The binder in this study covered a mixed surface on a CTP pyrophosphohydrolase: a helix bearing several glutamates, parts of the neighbouring strands, and loops carrying aromatic, acidic and basic side chains. It was a 73-residue helical minibinder. All structures and binding effects described here were computed, and none was measured in a laboratory.

Target sequence: MTNPTFGEKEANVEYVTRYGVYAVIPDEKKEKIILVQAPNGAWFLPGGEIEEGENHQTALERELMEELGFTAQLGRYLGQADEYFYSRHRDTHFYNPAYLYEVTSFQEVQKPLEDFNQLAWFPVEEAIETLKRGSHKWGIQAWKNTLKA

Starting binder sequence: MEELLRDEAGQIAFIRQLFEALGYSPSVFEEVMSDPKVKKLVKEELRRYIKSGKSYEELLEFVRRFVRRYMRD

Folding the sequences together gives this model.
């Protein structure tokens, strides 16, 4: 079986692999999802690149503290979705496996360590439409599918 | 150092050196700093450093985190 794949992989191009971990964080009523706007204006699921020495949990805990100031209880692993993209800033083609997790509870324990991001709660379908990355949209769809089980 | 508060060219040169210390190219510096909202934000953080409201290491870490997020694709 192959993972869901987003973006176009170009033939004869060398790709740099970058692993990411991301969180689907619904509100209490499961009607909205919190998203993070990067300073460049793009909207993402909370999360980011896994750093050396981290597992998925420690990476996501770090990212949630940096972007949201949250502690959180991870729930279901939603799966892996892969993204191919070109980074103009780095002049590099990336292969970016994204590992998606549900967050079942969270608590704001401090202001985000990074005060330059914007945060907003979006209705679920609007969140899907607004997200920059197909792999992140897939994460919300995967989470929605768990609500039917 | 407080003379820098009124020296925009000096402020920009200082910020460029911060980008260099973090290993960013001049083109990354120019792209990031061409956005007026970004330029204002980074200059405000430099201002806090000049007034001893944060350390050099705190300023450098801010720039590192900010540029990483700004370049997020």
């Amino acid at each position: 079986m192959t993972n869901p794949t987003f973006g176009e992989k170009e033939a004869n191009v060398e790709y740099v692999t970058r692993y990411g971990v991301y969180a689907v964080i619904p509100d209490e009523k499961k009607e909205k999802i919190i998203l993070v706007q990067a300073p460049n204006g793009a909207w993402f699921l909370p999360g980011g690149e896994i750093e050396e020495g981290e597992n998925h949990q420690t990476a996501l805990e770090r990212e949630l503290m940096e972007e949201l100031g949250f502690t959180a209880q991870l729930g279901r692993y939603l799966g892996q979705a892969d993204e191919y993209f070109y980074s103009r800033h780095r002049d590099t083609h990336f292969y970016n496996p994204a590992y998606l997790y549900e967050v079942t509870s969270f608590q704001e324990v401090q202001k985000p360590l990074e005060d330059f991001n914007q945060l907003a709660w979006f209705p679920v379908e609007e969140a899907i439409e607004t997200l920059k990355r197909g792999s992140h949209k897939w994460g919300i769809q995967a989470w929605k599918n768990t609500l039917k089980a | 150092m407080e003379e820098l508060l009124r020296d925009e060219a000096g402020q920009i040169a200082f910020i460029r050196q911060l980008f260099e210390a973090l290993g960013y190219s001049p083109s990354v510096f120019e792209e990031v700093m061409s956005d007026p909202k970004v330029k204002k934000l980074v200059k405000e953080e430099l201002r806090r450093y000049i007034k001893s409201g944060k350390s050099y290491e705190e300023l450098l870490e801010f720039v590192r985190r900010f540029v990483r997020r700004y370049m997020r694709d």

Each round made one or two substitutions in the reference, the best design up to that point, and compared the variant with it. Substitutions always refer to the binder.

## Round 1: R65F

The predicted binding outlook for R65F was strongly negative. In the binder's fifth helix, R65 had formed salt bridges with the target's E66 and E114 while packing against F116. With phenylalanine there, the binder could not be placed on the target with confidence. An aromatic ring might suit F116, but it offers nothing to the carboxylates, so the lost charge probably mattered. The starting design remained the reference.

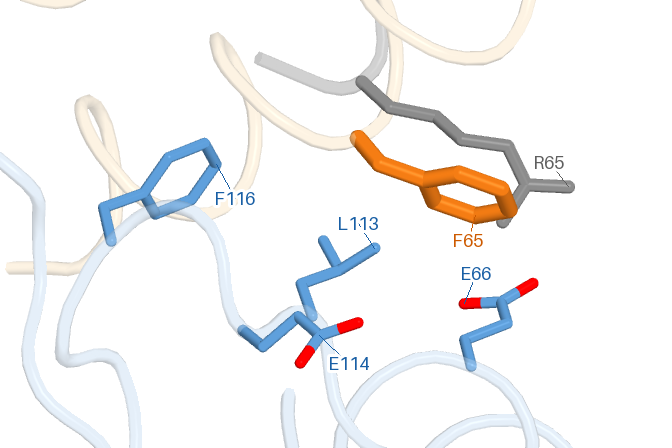
R65F beside target E66, L113, E114 and F116, with the old side chain in gray, the new one in orange and target residues in blue. These views use one predicted model apiece and draw its polar contacts as dashes; the text follows the consensus of the predictions, so the two can differ.

## Round 2: E45H

For E45H, the computed verdict was an improved binder. E45, in the fourth helix, had held its negative charge close to the target's D115. Histidine instead hydrogen-bonded to D115 and packed against F116, while the binder's R48 gained a salt bridge and Y49 a hydrogen bond to the same aspartate. Relieving the repulsion apparently let this helix engage the target loop. The variant became the reference.

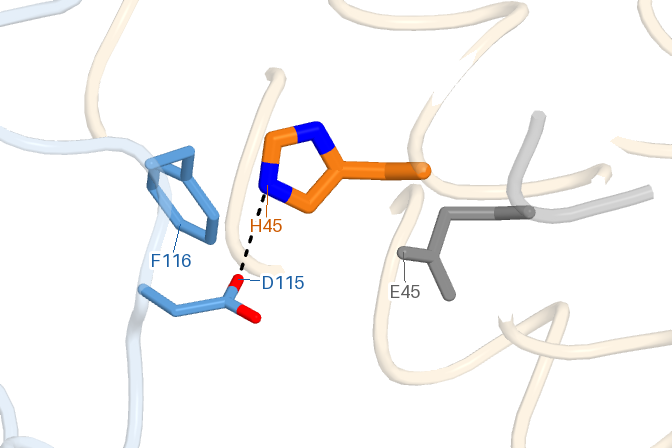
E45H with target D115 and F116.

## Round 3: D35N

With D35N, predicted affinity roughly matched the reference. This loop position made no lasting contact with the target as either aspartate or asparagine. Elsewhere, the salt bridge from binder R68 to target E114 disappeared at no evident cost. The substitution was not kept.

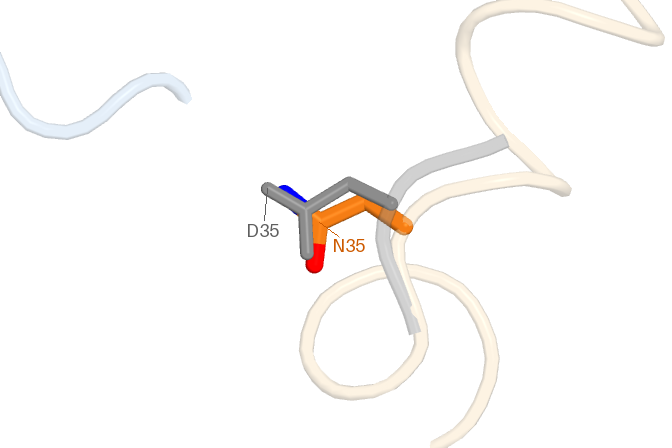
D35N, with no target residue near enough to be drawn.

## Round 4: F62L+R72I

For F62L+R72I, modelled binding was lower. Leucine at 62, in the fifth helix, still packed against the target's F116. In the binder's tail, isoleucine at 72 kept arginine's contact with target F44 but lost the salt bridge to E67 and the backbone hydrogen bond to N40. Binder Y49 also lost its hydrogen bond to D115. The missing polar contacts offered a plausible explanation, although the two substitutions could not be judged separately. Both were discarded.

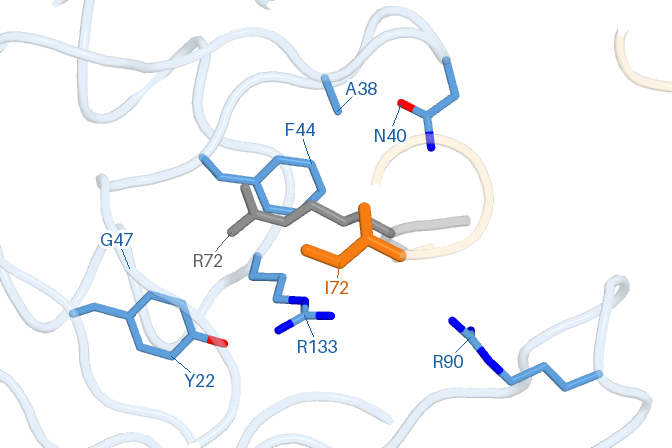
R72I among target residues including N40, F44, G47 and R90.

## Round 5: R48M

The predicted outlook for R48M was neutral. Arginine in the fourth helix had paired with the target's D115, whereas methionine only grazed it. That salt bridge seemed dispensable, perhaps because binder H45 and Y49 also served D115. The reference kept its arginine.

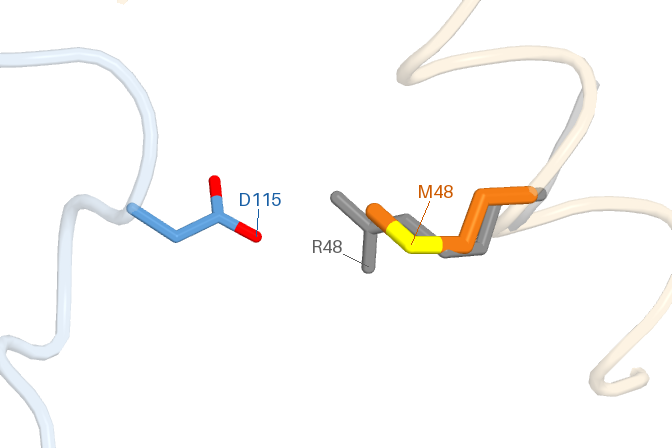
R48M next to target D115.

## Round 6: R69P

R69P was judged a severely impaired binder in the prediction. From the fifth helix, R69 had formed salt bridges with the target's E63, E66, E67 and E114 and packed against P39 and F116. The proline variant yielded no reliable bound arrangement. Besides removing the charge, proline lacks the backbone NH that a helix needs, and it may have distorted this one. It was rejected.

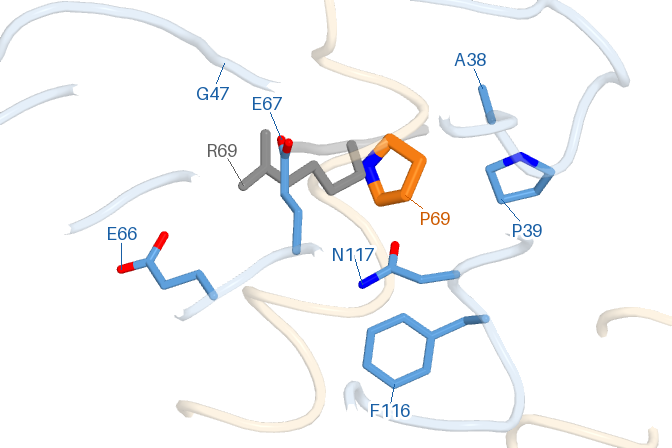
R69P near target P39, E66, E67 and F116.

## Round 7: R69I

With R69I, expected affinity fell far below the reference. Again the complex could not be modelled with confidence, so there were no new contacts to inspect. Isoleucine leaves the backbone NH intact, but its branched, nonpolar side chain was presumably a poor occupant for a site lined with glutamates. R69 stayed.

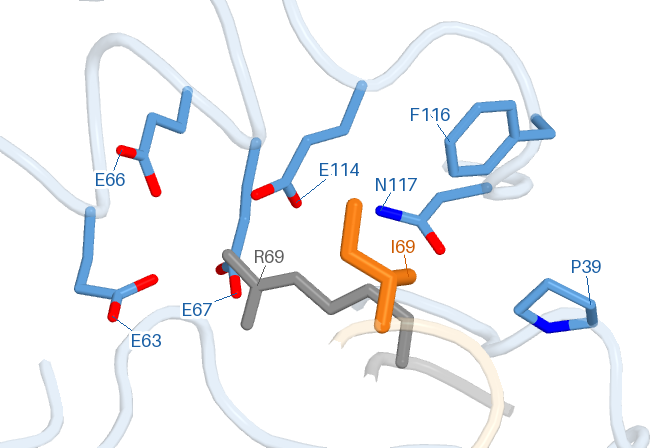
R69I facing target E63, E66, E67, E114 and F116.

## Round 8: R69S+Y70F

For R69S+Y70F, predicted binding held steady. Serine gave up arginine's salt bridges but still touched the target's P39 and F116, and it gained a hydrogen bond to N117. Phenylalanine at 70 preserved tyrosine's packing on P39 and N40 and its backbone hydrogen bond to N40. Binder R68 lost its salt bridges to E66 and E114, along with an unfavorable approach to target R62.

Arginine at 69 was therefore not indispensable. A small polar residue with its own partner may have compensated, or Y70F may have offset a loss. The pair was not carried forward.

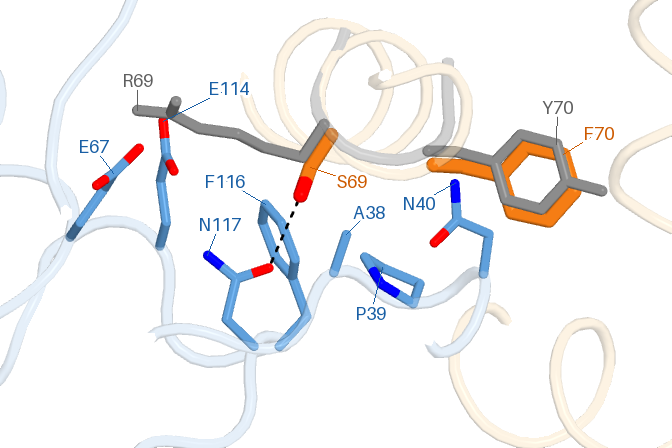
R69S+Y70F with target P39, N40, F116 and N117.

## Round 9: R48K+Y70F

The computed outlook for R48K+Y70F was positive. Lysine at 48 maintained the salt bridge to the target's D115. Phenylalanine at 70 retained the contacts with P39 and N40 and now also packed against H89. Dropping the hydroxyl may have let the ring settle between these loops, but neither substitution was tested alone, so the credit belonged to the pair. This variant became the reference.

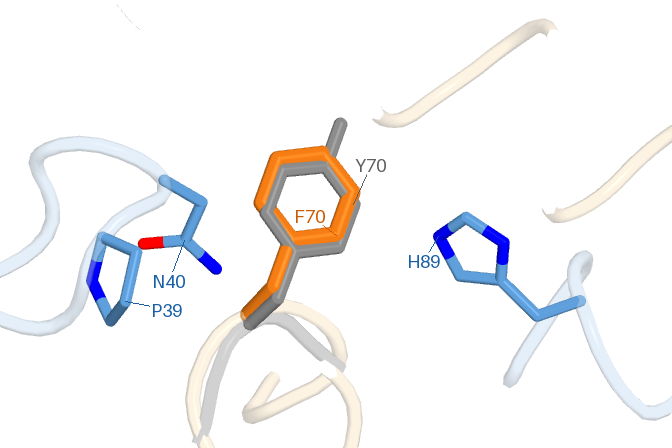
Y70F with target P39, N40 and H89.

## Round 10: K37L+R69A

For K37L+R69A, the predicted verdict was an impaired binder. Position 37, in the fourth helix, had no persistent target contact before or after. Alanine at 69 still touched the target's P39 and F116 but could form neither arginine's salt bridges nor serine's hydrogen bond. Binder R65 also stopped packing against E114, and R68 lost its salt bridge to E66. These losses pointed to position 69, without excluding an effect of K37L. Neither was kept.

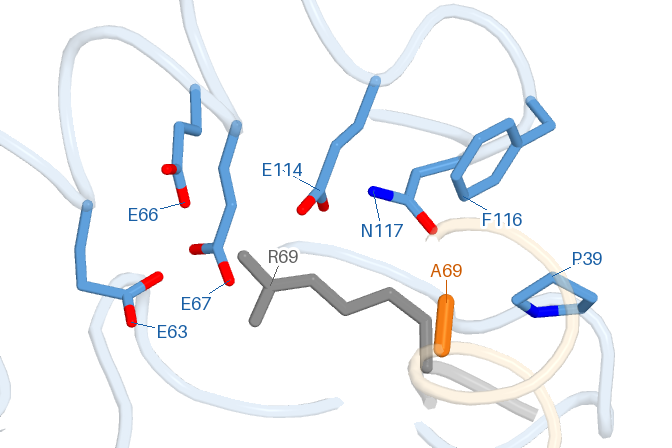
R69A near target P39, F116 and the glutamates E63, E66, E67 and E114.

## Round 11: Y49K

With Y49K, modelled affinity was about equal to the reference. In the fourth helix, tyrosine's hydrogen bond and packing with the target's D115 gave way to a lysine salt bridge. Meanwhile, binder K48 lost its own salt bridge to D115, and H45 its hydrogen bond to that residue's backbone. The aspartate seemed merely to have exchanged partners, and the reference was unchanged.

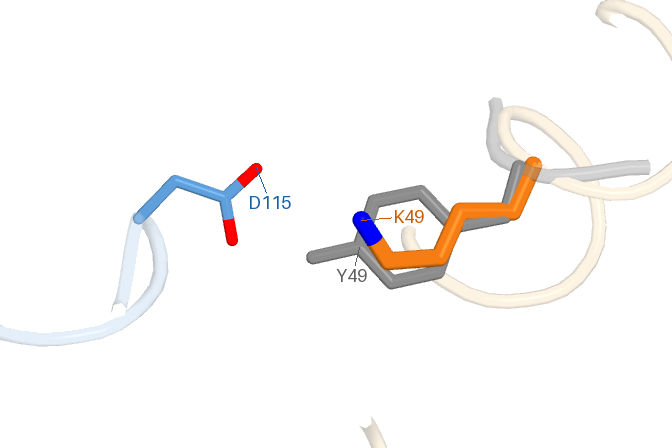
Y49K next to target D115.

## Round 12: R72H

For R72H, predicted binding was lower. Histidine kept the backbone hydrogen bond to the target's N40 and found a new hydrogen bond to R90. It lost the packing on F44, the hydrogen bond to the G47 backbone and the salt bridge to E67. Shorter and mostly uncharged, it probably could not replace arginine's reach toward E67, a shortcoming it shared with isoleucine. R72 was retained.

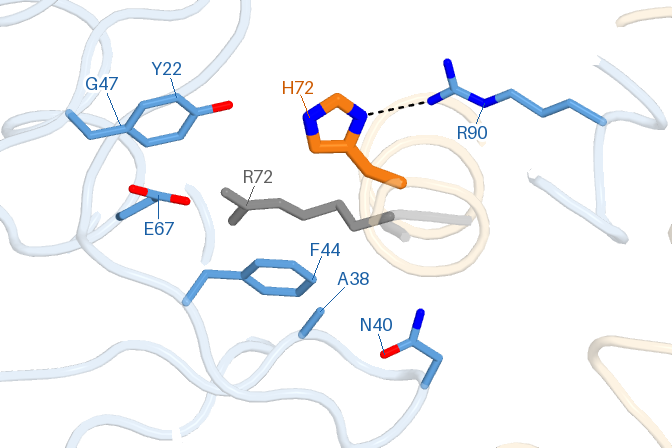
R72H among target N40, F44, G47, E67 and R90.

## Round 13: E31D+Y49R

The predicted outlook for E31D+Y49R was favorable. In the third helix, aspartate reproduced glutamate's salt bridge to the target's R88 and its hydrogen bond and packing with H89. Arginine at 49 replaced tyrosine's contacts with a salt bridge to D115, while binder H45 lost its hydrogen bond to the D115 backbone.

Lysine at 49 had made a similar bridge without benefit, so charge alone did not explain the gain. Arginine's broader hydrogen-bonding group or the shorter acid at 31 could have contributed. Both entered the new reference.

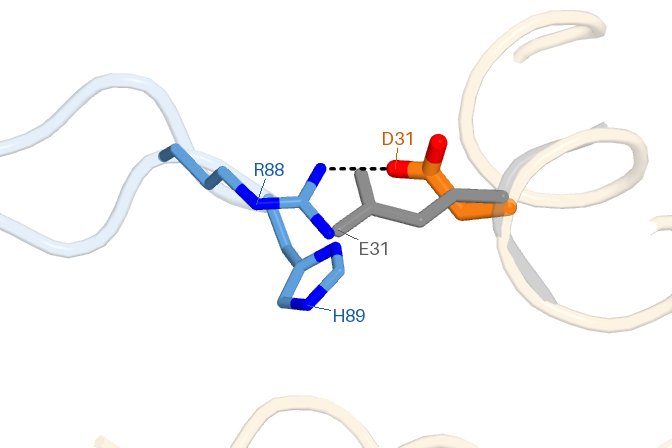
E31D with target R88 and H89.

## Round 14: V28T+R69M

The computed verdict on V28T+R69M was a weaker binder. V28, in the third helix, had only brushed the target's H89, and threonine made no regular contact. Methionine at 69 packed against A38, P39, E114, F116 and N117 but formed no salt bridges. Broad packing apparently did not replace polar bonding at this site, though V28T may have shared the blame. The pair was dropped.

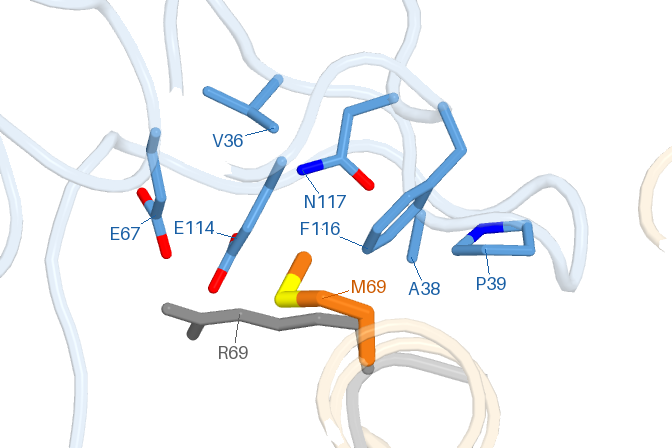
R69M with target A38, P39, E114, F116 and N117.

## Round 15: S55T

With S55T, expected affinity stayed level with the reference. Neither residue at this loop position engaged the target consistently, so the added methyl group had little to act on. Serine remained.

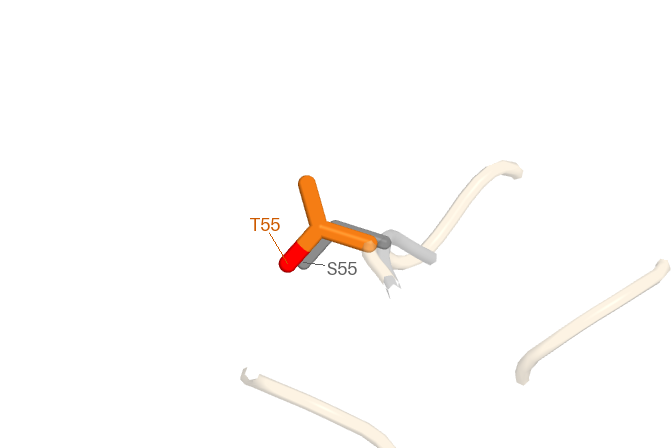
S55T, with no target residue within drawing range.

## Round 16: F66V+D73Q

For F66V+D73Q, predicted binding was much lower. Valine at 66, in the fifth helix, still touched the target's P39 and F116, though with a smaller side chain. At the binder's C-terminus, aspartate had packed against F85 and S87 and hydrogen-bonded to S87; glutamine bonded to N40 and H89 instead.

Binder F70 lost its packing on P39 and its backbone bond to N40, and R69 its packing on E114, while V38 and L41 moved against the P39 loop. This suggested that the binder had shifted, but either substitution could have been responsible. Both were rejected.

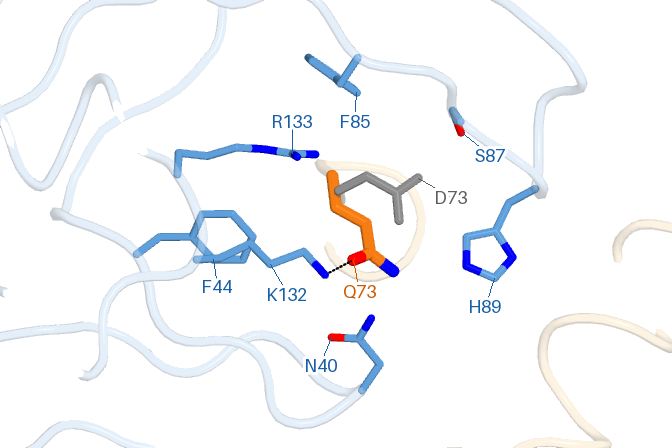
D73Q among target residues including N40, F85, S87 and H89.

## The resulting design

The best design was the reference from round 13, carrying E31D+E45H+R48K+Y49R+Y70F. It was predicted to bind far better than the starting design, with a confidently modelled interface.

Final binder sequence: MEELLRDEAGQIAFIRQLFEALGYSPSVFEDVMSDPKVKKLVKEHLRKRIKSGKSYEELLEFVRRFVRRFMRD

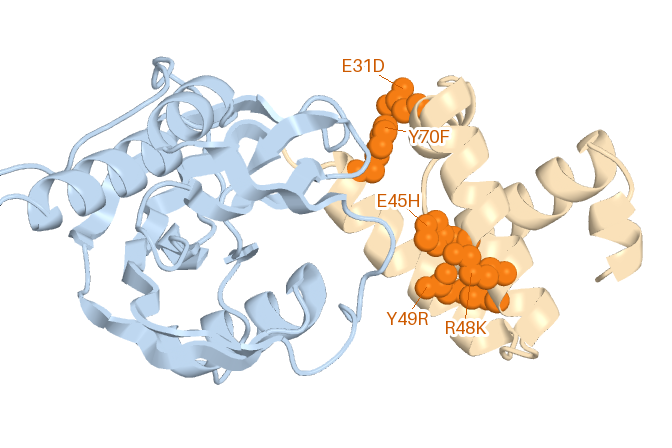
The final complex, with the target in pale blue, the binder in pale orange and side chains that differ from the start as orange spheres.

## What the predictions favored

The predictions favored long, positively charged side chains facing the target's glutamates: binder R65 toward E66 and E114, R69 within the acidic cluster, and R72 toward E67. Every variant that put a nonpolar residue at one of these positions fared worse, as did histidine at 72. Serine at 69 was tolerated in its only test, alongside Y70F.

Beside the charges, the best design placed aromatic rings at 62, 66 and 70 against the target's F116, P39 and H89. Its acid at 31 met R88 and H89, and D73 hydrogen-bonded to S87. Support for these choices came from contacts and paired substitutions, so it was less direct. Binder positions 35 and 55 accepted conservative changes, and 48 did not need its charge.

Around target D115, the predictions favored histidine at 45, the only gain traced to a single substitution, with arginine at 49 as a further partner. The features to avoid were an acid facing D115, proline in the contacting helix, and purely nonpolar side chains among the glutamates.